The target is the MTTase N-terminal domain of ribosomal protein uS12 methylthiotransferase RimO from Thermus thermophilus.

Target sequence (residues cited without a chain label): AKIGFVSLGCPKALVDSEQILSRLKALGYETSPSYEEAELVIVNTCGFINEAVEESLEVIGEALKENGKVVVTGCLGARPEKIRERHPQVLAITGPGEVERVLEAVQVVLP

Starting antibody Fv (heavy chain HC and light chain LC, each numbered sequentially): VH: QVQLVQSGAEVKKPGASVKVSCKASGYTFKYSLMHWVRQAPGQGLEWMGYIFPGRGNEKYNEKFKGKATMTSDTSASTAYMELSSLRSDDTAVYYCARMDLSDYLFDYWGQGTTVTVSS VL: DIVMTQSPSTLSASVGDRVTITCKASQSINYYLAWYQQKPGKAPKLLISDASSLQSGVPSRFSGSGSGTEFTLTISSLQPDDFATYFCQQSYWLDGTFGQGTKLEIK

Folding the sequences together gives this model.
Amino acid sequence: AKIGFVSLGCPKALVDSEQILSRLKALGYETSPSYEEAELVIVNTCGFINEAVEESLEVIGEALKENGKVVVTGCLGARPEKIRERHPQVLAITGPGEVERVLEAVQVVLP
Amino acid sequence: QVQLVQSGAEVKKPGASVKVSCKASGYTFKYSLMHWVRQAPGQGLEWMGYIFPGRGNEKYNEKFKGKATMTSDTSASTAYMELSSLRSDDTAVYYCARMDLSDYLFDYWGQGTTVTVSS
Amino acid sequence: DIVMTQSPSTLSASVGDRVTITCKASQSINYYLAWYQQKPGKAPKLLISDASSLQSGVPSRFSGSGSGTEFTLTISSLQPDDFATYFCQQSYWLDGTFGQGTKLEIK
Repeated sequence: AKIGFVSLGCPKALVDSEQILSRLKALGYETSPSYEEAELVIVNTCGFINEAVEESLEVIGEALKENGKVVVTGCLGARPEKIRERHPQVLAITGPGEVERVLEAVQVVLP
Repeated sequence: QVQLVQSGAEVKKPGASVKVSCKASGYTFKYSLMHWVRQAPGQGLEWMGYIFPGRGNEKYNEKFKGKATMTSDTSASTAYMELSSLRSDDTAVYYCARMDLSDYLFDYWGQGTTVTVSS
Repeated sequence: DIVMTQSPSTLSASVGDRVTITCKASQSINYYLAWYQQKPGKAPKLLISDASSLQSGVPSRFSGSGSGTEFTLTISSLQPDDFATYFCQQSYWLDGTFGQGTKLEIK
């Protein structure tokens, strides 16, 4: 199965993204360069400042429009009500540093 | 507006099977988990397992592996749970409950289906 | 796997009393803890998510607190409608583990 992965801007998000991608590869998943070819899109968000919050919400919206199956993690995932209010169709939301919970959600949604 | 409507009460003899249905409405059935929870008379809530209808992925509490089989029909927005080789200690109320992967909560429950196993 | 342990198993109280129910997790679940109310013959109803967040329509006399491994549900002034059984549930993993329940009875 192929997974689209978007990592938003801050250094902590990059570390979590590398851990998630490494673990997904070990489980046999591949990355996809396009939302249309991916079976699932993971958005690793940043929420340190208001501008990062709005950017994260916009990227989630773009992924939902293009793919429809979106898992959100990262800093904005610690405030899931903002995500649920704006994007109620998101499949799963996990907080920052919760790599194992991201993997659990992916394995439920994909074969 | 989310509703989970379960099939009616069942009375069975030991050794028989029963299949309980849970018809969902008011949300996108295939993108949420459907869990099954058992409550024996006078007892607490006991998690049995779940199914993800979009892919048919399922997970069982070890206690119920080999006893329960969870399936779904996405075209009918209906989840099913079948119990085999019934014994009298399978007498319980069986609930379906929706779980949203955004918060891992049982936010909507079916009304329960009473299964009575007696000889 | 995570084991949830509630105490007490039964609690007798009068209208107007303040009551506290506790729930312990066998390992840290951060704040991922929910509370449910169940009346006889009815399905459980979600009251509190994320240890302390009240669901819409739940009276403000209900409150939750805690993190890590210890959590409490408090009813500040008990009303007749509050006599029921209460369950905690860890919402950290998808395996829906419940505490054994606390039956709140009229004294």

All structures and binding effects here are computed predictions, not measurements.

Round 1. Judge the HC p.Phe52Val, LC p.Tyr92Trp variant: does binding to the target drop?

Prediction: Yes, sharply. HC Phe52 lay against target Val108 and Val109, and LC Tyr92 against Arg101. The variant cannot be placed reliably, so its contacts offer no explanation.

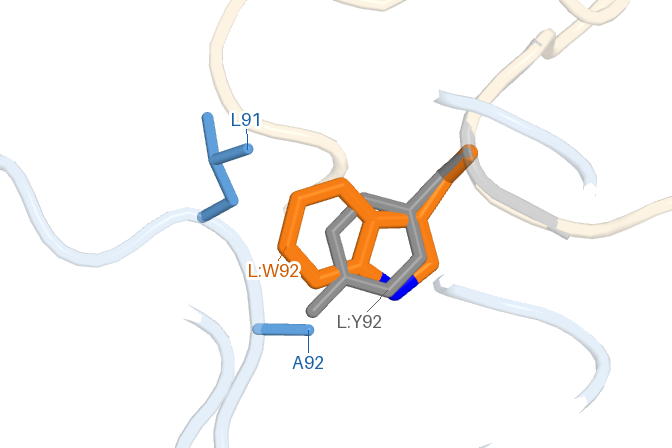
LC p.Tyr92Trp near Leu91 and Ala92, previous binder overlaid on the new pose, with the old side chain gray, the new orange and target residues blue. These views use one predicted model apiece and draw its polar contacts as dashes; a bond that most other predictions lack is treated as absent in the text.

Round 2. Is the HC p.Asn57Leu, HC p.Tyr104Lys, LC p.Ser91Glu variant a weaker or stronger partner?

Prediction: Apparently neither, so the starting design stays. HC Leu57 forfeits hydrogen bonds to the backbone of Gln107, Val108 and Leu110, but HC Arg55 takes them over, perhaps compensating. HC Lys104 meets like-charged Arg101, which the LC Glu91 backbone now bonds to.

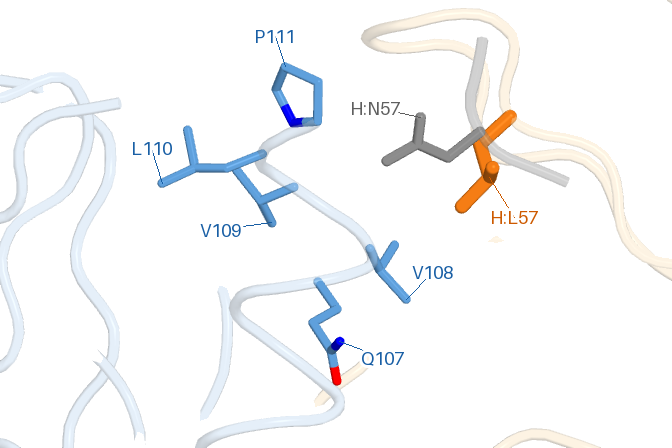
HC p.Asn57Leu beside Gln107 through Pro111.

Round 3. Would HC p.Arg55Tyr with HC p.Leu101Tyr tighten or loosen the grip on the target?

Prediction: Loosen it greatly. HC Arg55 formed a salt bridge with Glu39, and HC Leu101 nestled against Ala92. Aromatic rings may fit poorly, but no dependable pose emerges to show it.

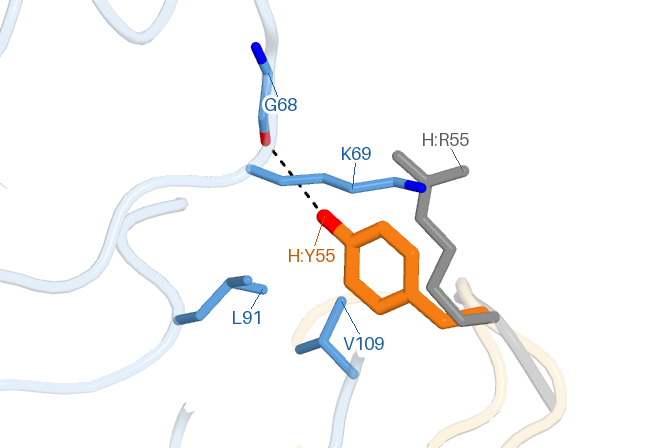
HC p.Arg55Tyr near Lys69, Leu91 and Val109, previous binder overlaid.

Round 4. Does the HC p.Phe52Tyr, HC p.Asn57Ala, LC p.Trp93Thr variant weaken or strengthen the association?

Prediction: Strengthens it, and this becomes the working design. HC Tyr52 keeps a ring against Val108 and Val109, HC Arg55 inherits the bonds of HC Asn57, and LC Thr93 gives up tryptophan's packing against Glu100, Arg101 and Glu104. Removing a greasy ring from that charged patch may help, though no swap is isolated.

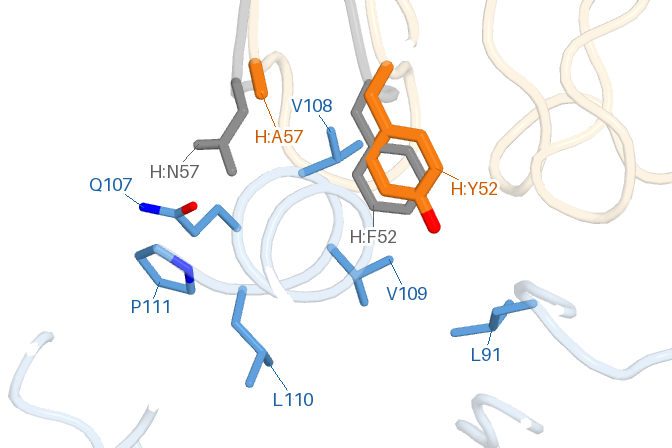
HC p.Phe52Tyr and HC p.Asn57Ala beside Leu91 and Gln107 through Pro111.

Round 5. Judge HC p.Tyr104His with LC p.Leu94Arg: does binding drop?

Prediction: Yes, it drops. LC Arg94 gains a salt bridge with Glu104, but HC His104 leaves Arg101 for Glu104, and its loop loses contacts with Arg84, Ala92 and Ile93. Those losses may outweigh the new charge pair.

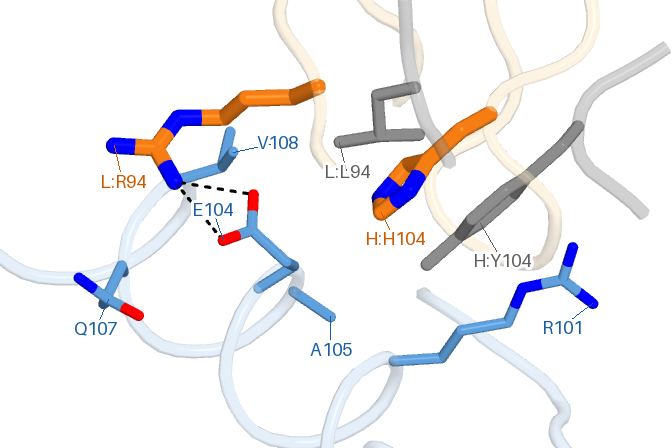
LC p.Leu94Arg and HC p.Tyr104His around Arg101, Glu104 and Val108.

Round 6. Is the HC p.Tyr50Asp, HC p.Arg55Tyr, LC p.Tyr32Glu variant a weaker or stronger partner?

Prediction: Much weaker, it appears, with no trustworthy pose. HC Tyr50 only grazed Val108, but HC Arg55 bonded to the backbone from Gln107 to Leu110, and LC Tyr32 to Glu98 and Arg101. Replacing both anchors may be too costly.

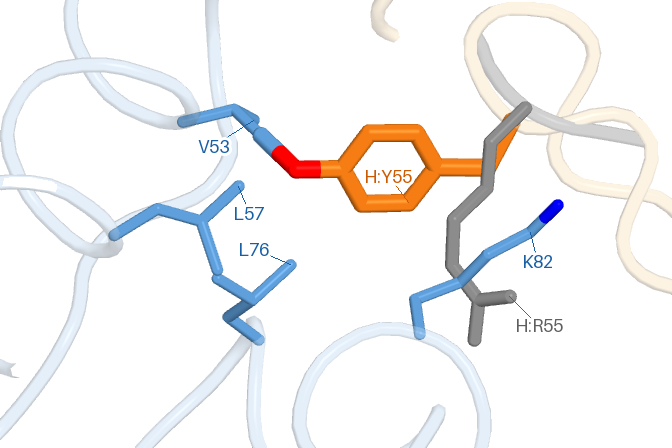
HC p.Arg55Tyr near Val53, Leu57, Leu76 and Lys82, previous binder overlaid.

Round 7. Would HC p.Arg55Asn with HC p.Tyr104Trp tighten or loosen the grip?

Prediction: Tighten it, and both swaps join the working design. HC Trp104 keeps tyrosine's contact with Arg101, reaches Thr94 and Glu104, and hydrogen-bonds to the Ile93 backbone. Its broader ring and NH donor plausibly suit this site between strand and helix. The shorter HC Asn55 retains bonds to the Val108 and Val109 backbone.

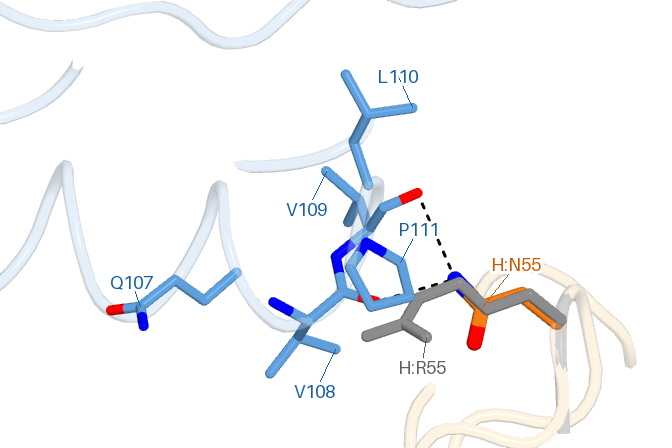
HC p.Arg55Asn beside Gln107 through Pro111.

Round 8. Does HC p.Asn55Leu with HC p.Ser102Asp weaken or strengthen the association?

Prediction: Weakens it greatly. HC Asp102 gains a salt bridge with Arg84, but HC Leu55 cannot make asparagine's hydrogen bonds, and HC Trp104 loses Ile93 and Thr94. The charge pair seems poor compensation.

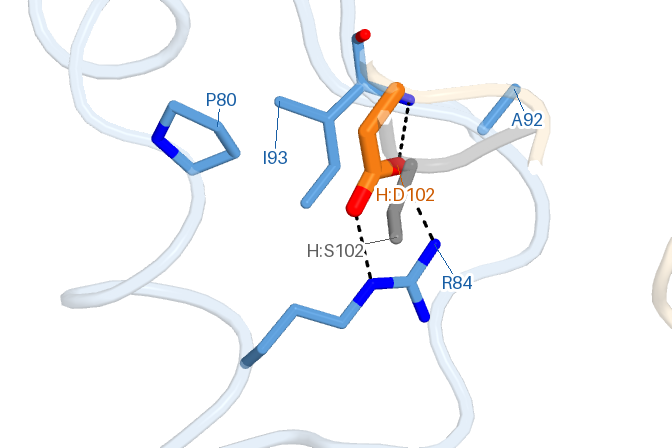
HC p.Ser102Asp among Pro80, Arg84, Ala92 and Ile93.

Round 9. Judge HC p.Ala57Asn with HC p.Ser102Thr: does binding drop?

Prediction: No, it climbs slightly, and the working design takes both swaps. HC Asn57 restores bonds to the backbone of Gln107, Val108 and Leu110. HC Thr102 keeps serine's contacts and adds Ala92, probably through its extra methyl group.

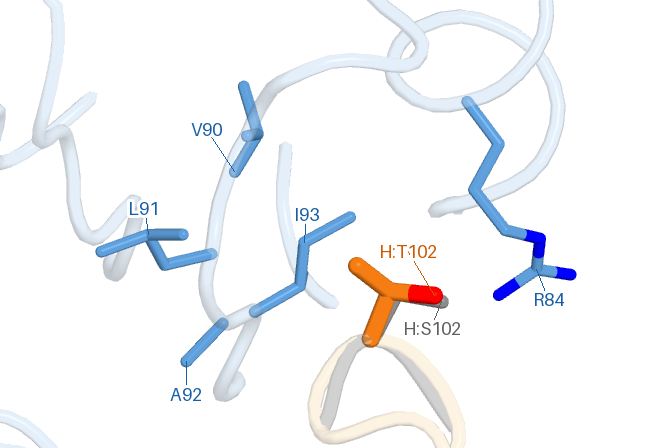
HC p.Ser102Thr beside Arg84, Ala92 and Ile93.

Round 10. Is the HC p.Asp103Thr, LC p.Thr93Ser variant a weaker or stronger partner?

Prediction: Apparently neither, and the swaps are not kept. HC Thr103 rests more fully on Arg84 than aspartate did, while LC Ser93, like threonine, only brushes Glu104. Both positions look peripheral.

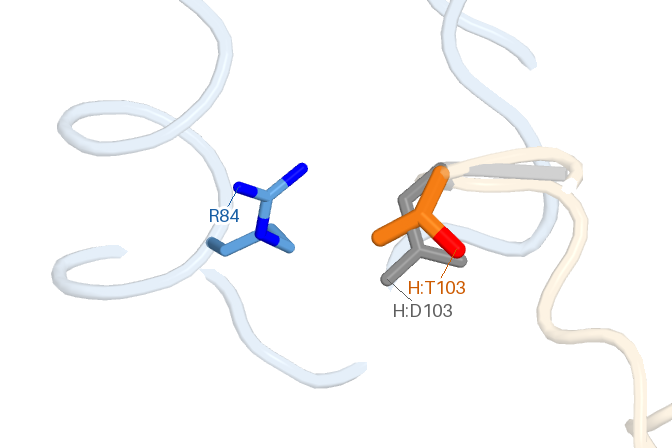
HC p.Asp103Thr beside Arg84.

Round 11. Would HC p.Tyr31Asp, HC p.Asp103Thr and HC p.Leu105Val tighten or loosen the grip?

Prediction: Neither, likely, so the working design stands. HC Asp31 still touches Leu91, HC Thr103 again meets Arg84, and HC position 105 makes no lasting contact either way.

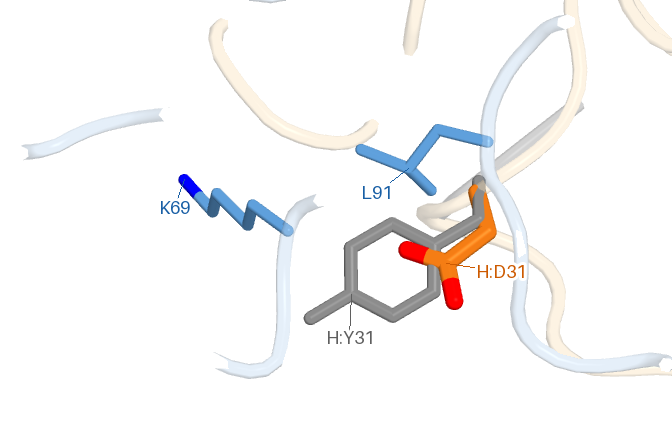
HC p.Tyr31Asp near Lys69 and Leu91.

Round 12. Does HC p.Tyr31Val with LC p.Leu94Arg weaken or strengthen the association?

Prediction: Weakens it markedly. HC Val31 keeps Leu91 and LC Arg94 again pairs with Glu104, but HC Tyr50 leaves Val108 and HC Asn57 loses its bonds to Gln107 and Leu110. The long arginine may unsettle neighboring loops.

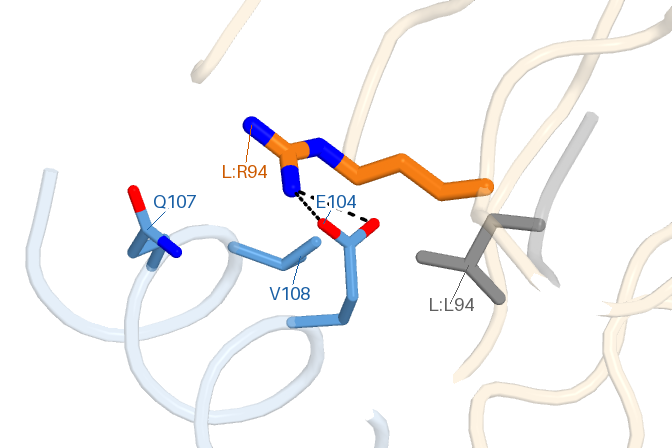
LC p.Leu94Arg beside Glu104, Gln107 and Val108.

Round 13. Judge HC p.Asn55Val with LC p.Leu94Trp: does binding drop?

Prediction: Yes, steeply. HC Val55 trades hydrogen bonds for contact with Pro111, LC Trp94 loses leucine's backbone bond to Glu104, and HC Trp104 parts from Ile93 and Thr94. Branching or bulk may shift the fit.

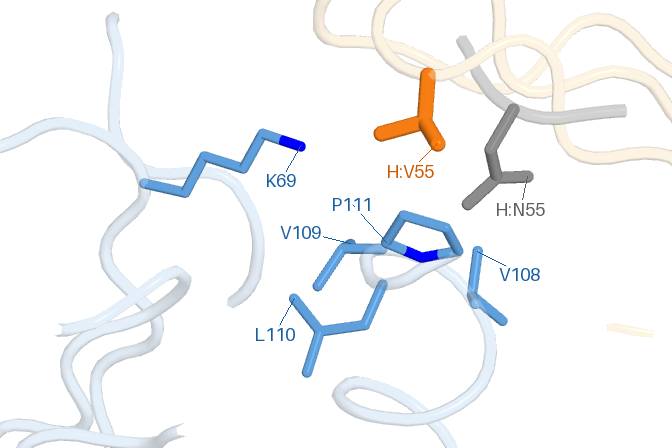
HC p.Asn55Val near Lys69 and Val108 through Pro111.

Round 14. Is the HC p.Asn55Ala, LC p.Tyr32Arg, LC p.Asp95Lys variant a weaker or stronger partner?

Prediction: Apparently neither, and nothing carries forward. HC Ala55 gives up hydrogen bonds and touches Pro111. LC Arg32 pairs with Glu98 but approaches positive Arg101, while LC Lys95 removes a negative charge near Glu104. Gains and losses may cancel.

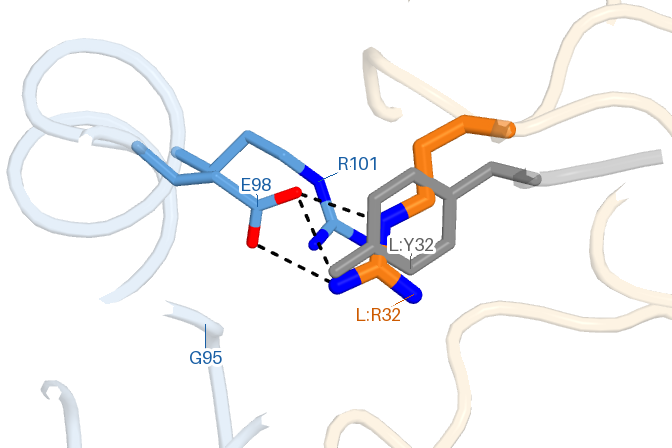
LC p.Tyr32Arg among Gly95, Glu98 and Arg101.

Round 15. Would HC p.Tyr31Asp, HC p.Thr102Gly and LC p.Tyr31Phe tighten or loosen the grip?

Prediction: Loosen it greatly. LC Phe31 reaches Pro80, but HC Asp31 leaves Leu91, HC Gly102 lacks threonine's packing, and HC Leu101 and HC Trp104 lose their bonds to Ile93. Flexible glycine may let the loop slip.

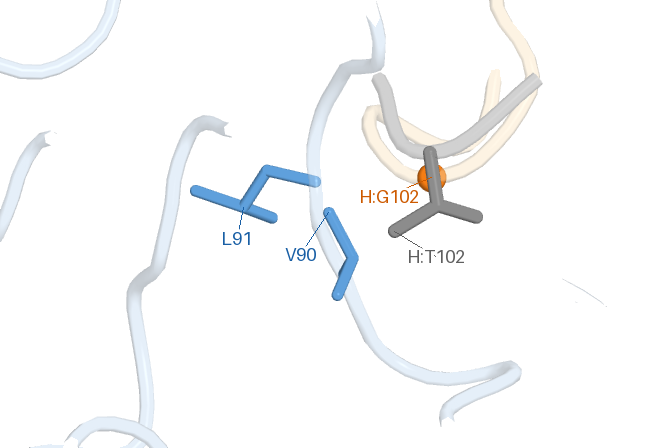
HC p.Thr102Gly near Val90 and Leu91, previous binder overlaid.

Round 16. Does the HC p.Thr102Asn, HC p.Trp104Arg, LC p.Asp95Ser variant weaken or strengthen the association?

Prediction: Weakens it. HC Asn102 bonds to the Ala92 and Ile93 backbone, and LC Ser95 removes a like charge near Glu104. HC Arg104 pairs with Glu104 but sits beside positive Arg101, and the bonds from HC Leu101 and HC Trp104 to Ile93 disappear, perhaps the greater effect.

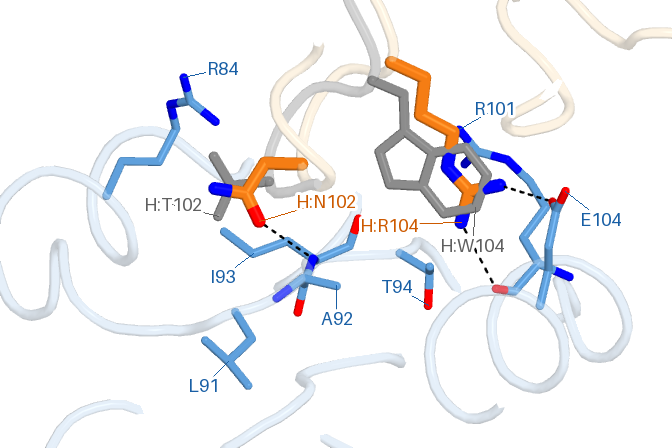
HC p.Thr102Asn and HC p.Trp104Arg around Arg84, Ile93, Arg101 and Glu104.

The best design comes from round 9 and is predicted to bind far better than the start. Its net swaps are HC p.Phe52Tyr, HC p.Arg55Asn, HC p.Ser102Thr, HC p.Tyr104Trp and LC p.Trp93Thr.

Final sequence: VH: QVQLVQSGAEVKKPGASVKVSCKASGYTFKYSLMHWVRQAPGQGLEWMGYIYPGNGNEKYNEKFKGKATMTSDTSASTAYMELSSLRSDDTAVYYCARMDLTDWLFDYWGQGTTVTVSS VL: DIVMTQSPSTLSASVGDRVTITCKASQSINYYLAWYQQKPGKAPKLLISDASSLQSGVPSRFSGSGSGTEFTLTISSLQPDDFATYFCQQSYTLDGTFGQGTKLEIK

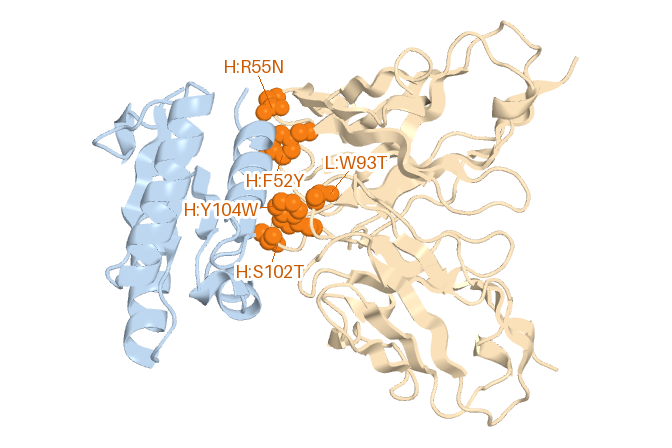
The final complex, with the target pale blue, the binder pale orange and side chains that differ from the start as orange spheres.

Because swaps always come in groups, each position's preference is an inference. The predictions favor an HC CDR3 loop held against the target's Ala92 to Thr94 strand: HC Leu101 pairing backbones with Ile93, compact HC Thr102 beside Arg84, and broad HC Trp104 spanning Ile93 to Arg101. Around Val108 they favor aromatics at HC 50 and 52, with small hydrogen-bonding amides at HC 55 and 57 for the exposed backbone, although alanine is tolerated at either. LC Tyr32 and LC Tyr92 hold Arg101, and LC Leu94 covers Glu104 and Val108.

The predictions disfavor variants with hydrophobic or aromatic residues larger than alanine at HC 55, arginine or tryptophan at LC 94, or glycine, aspartate or asparagine at HC 102. They also argue against gaining a salt bridge at the expense of established packing and backbone hydrogen bonds, especially those to Ile93.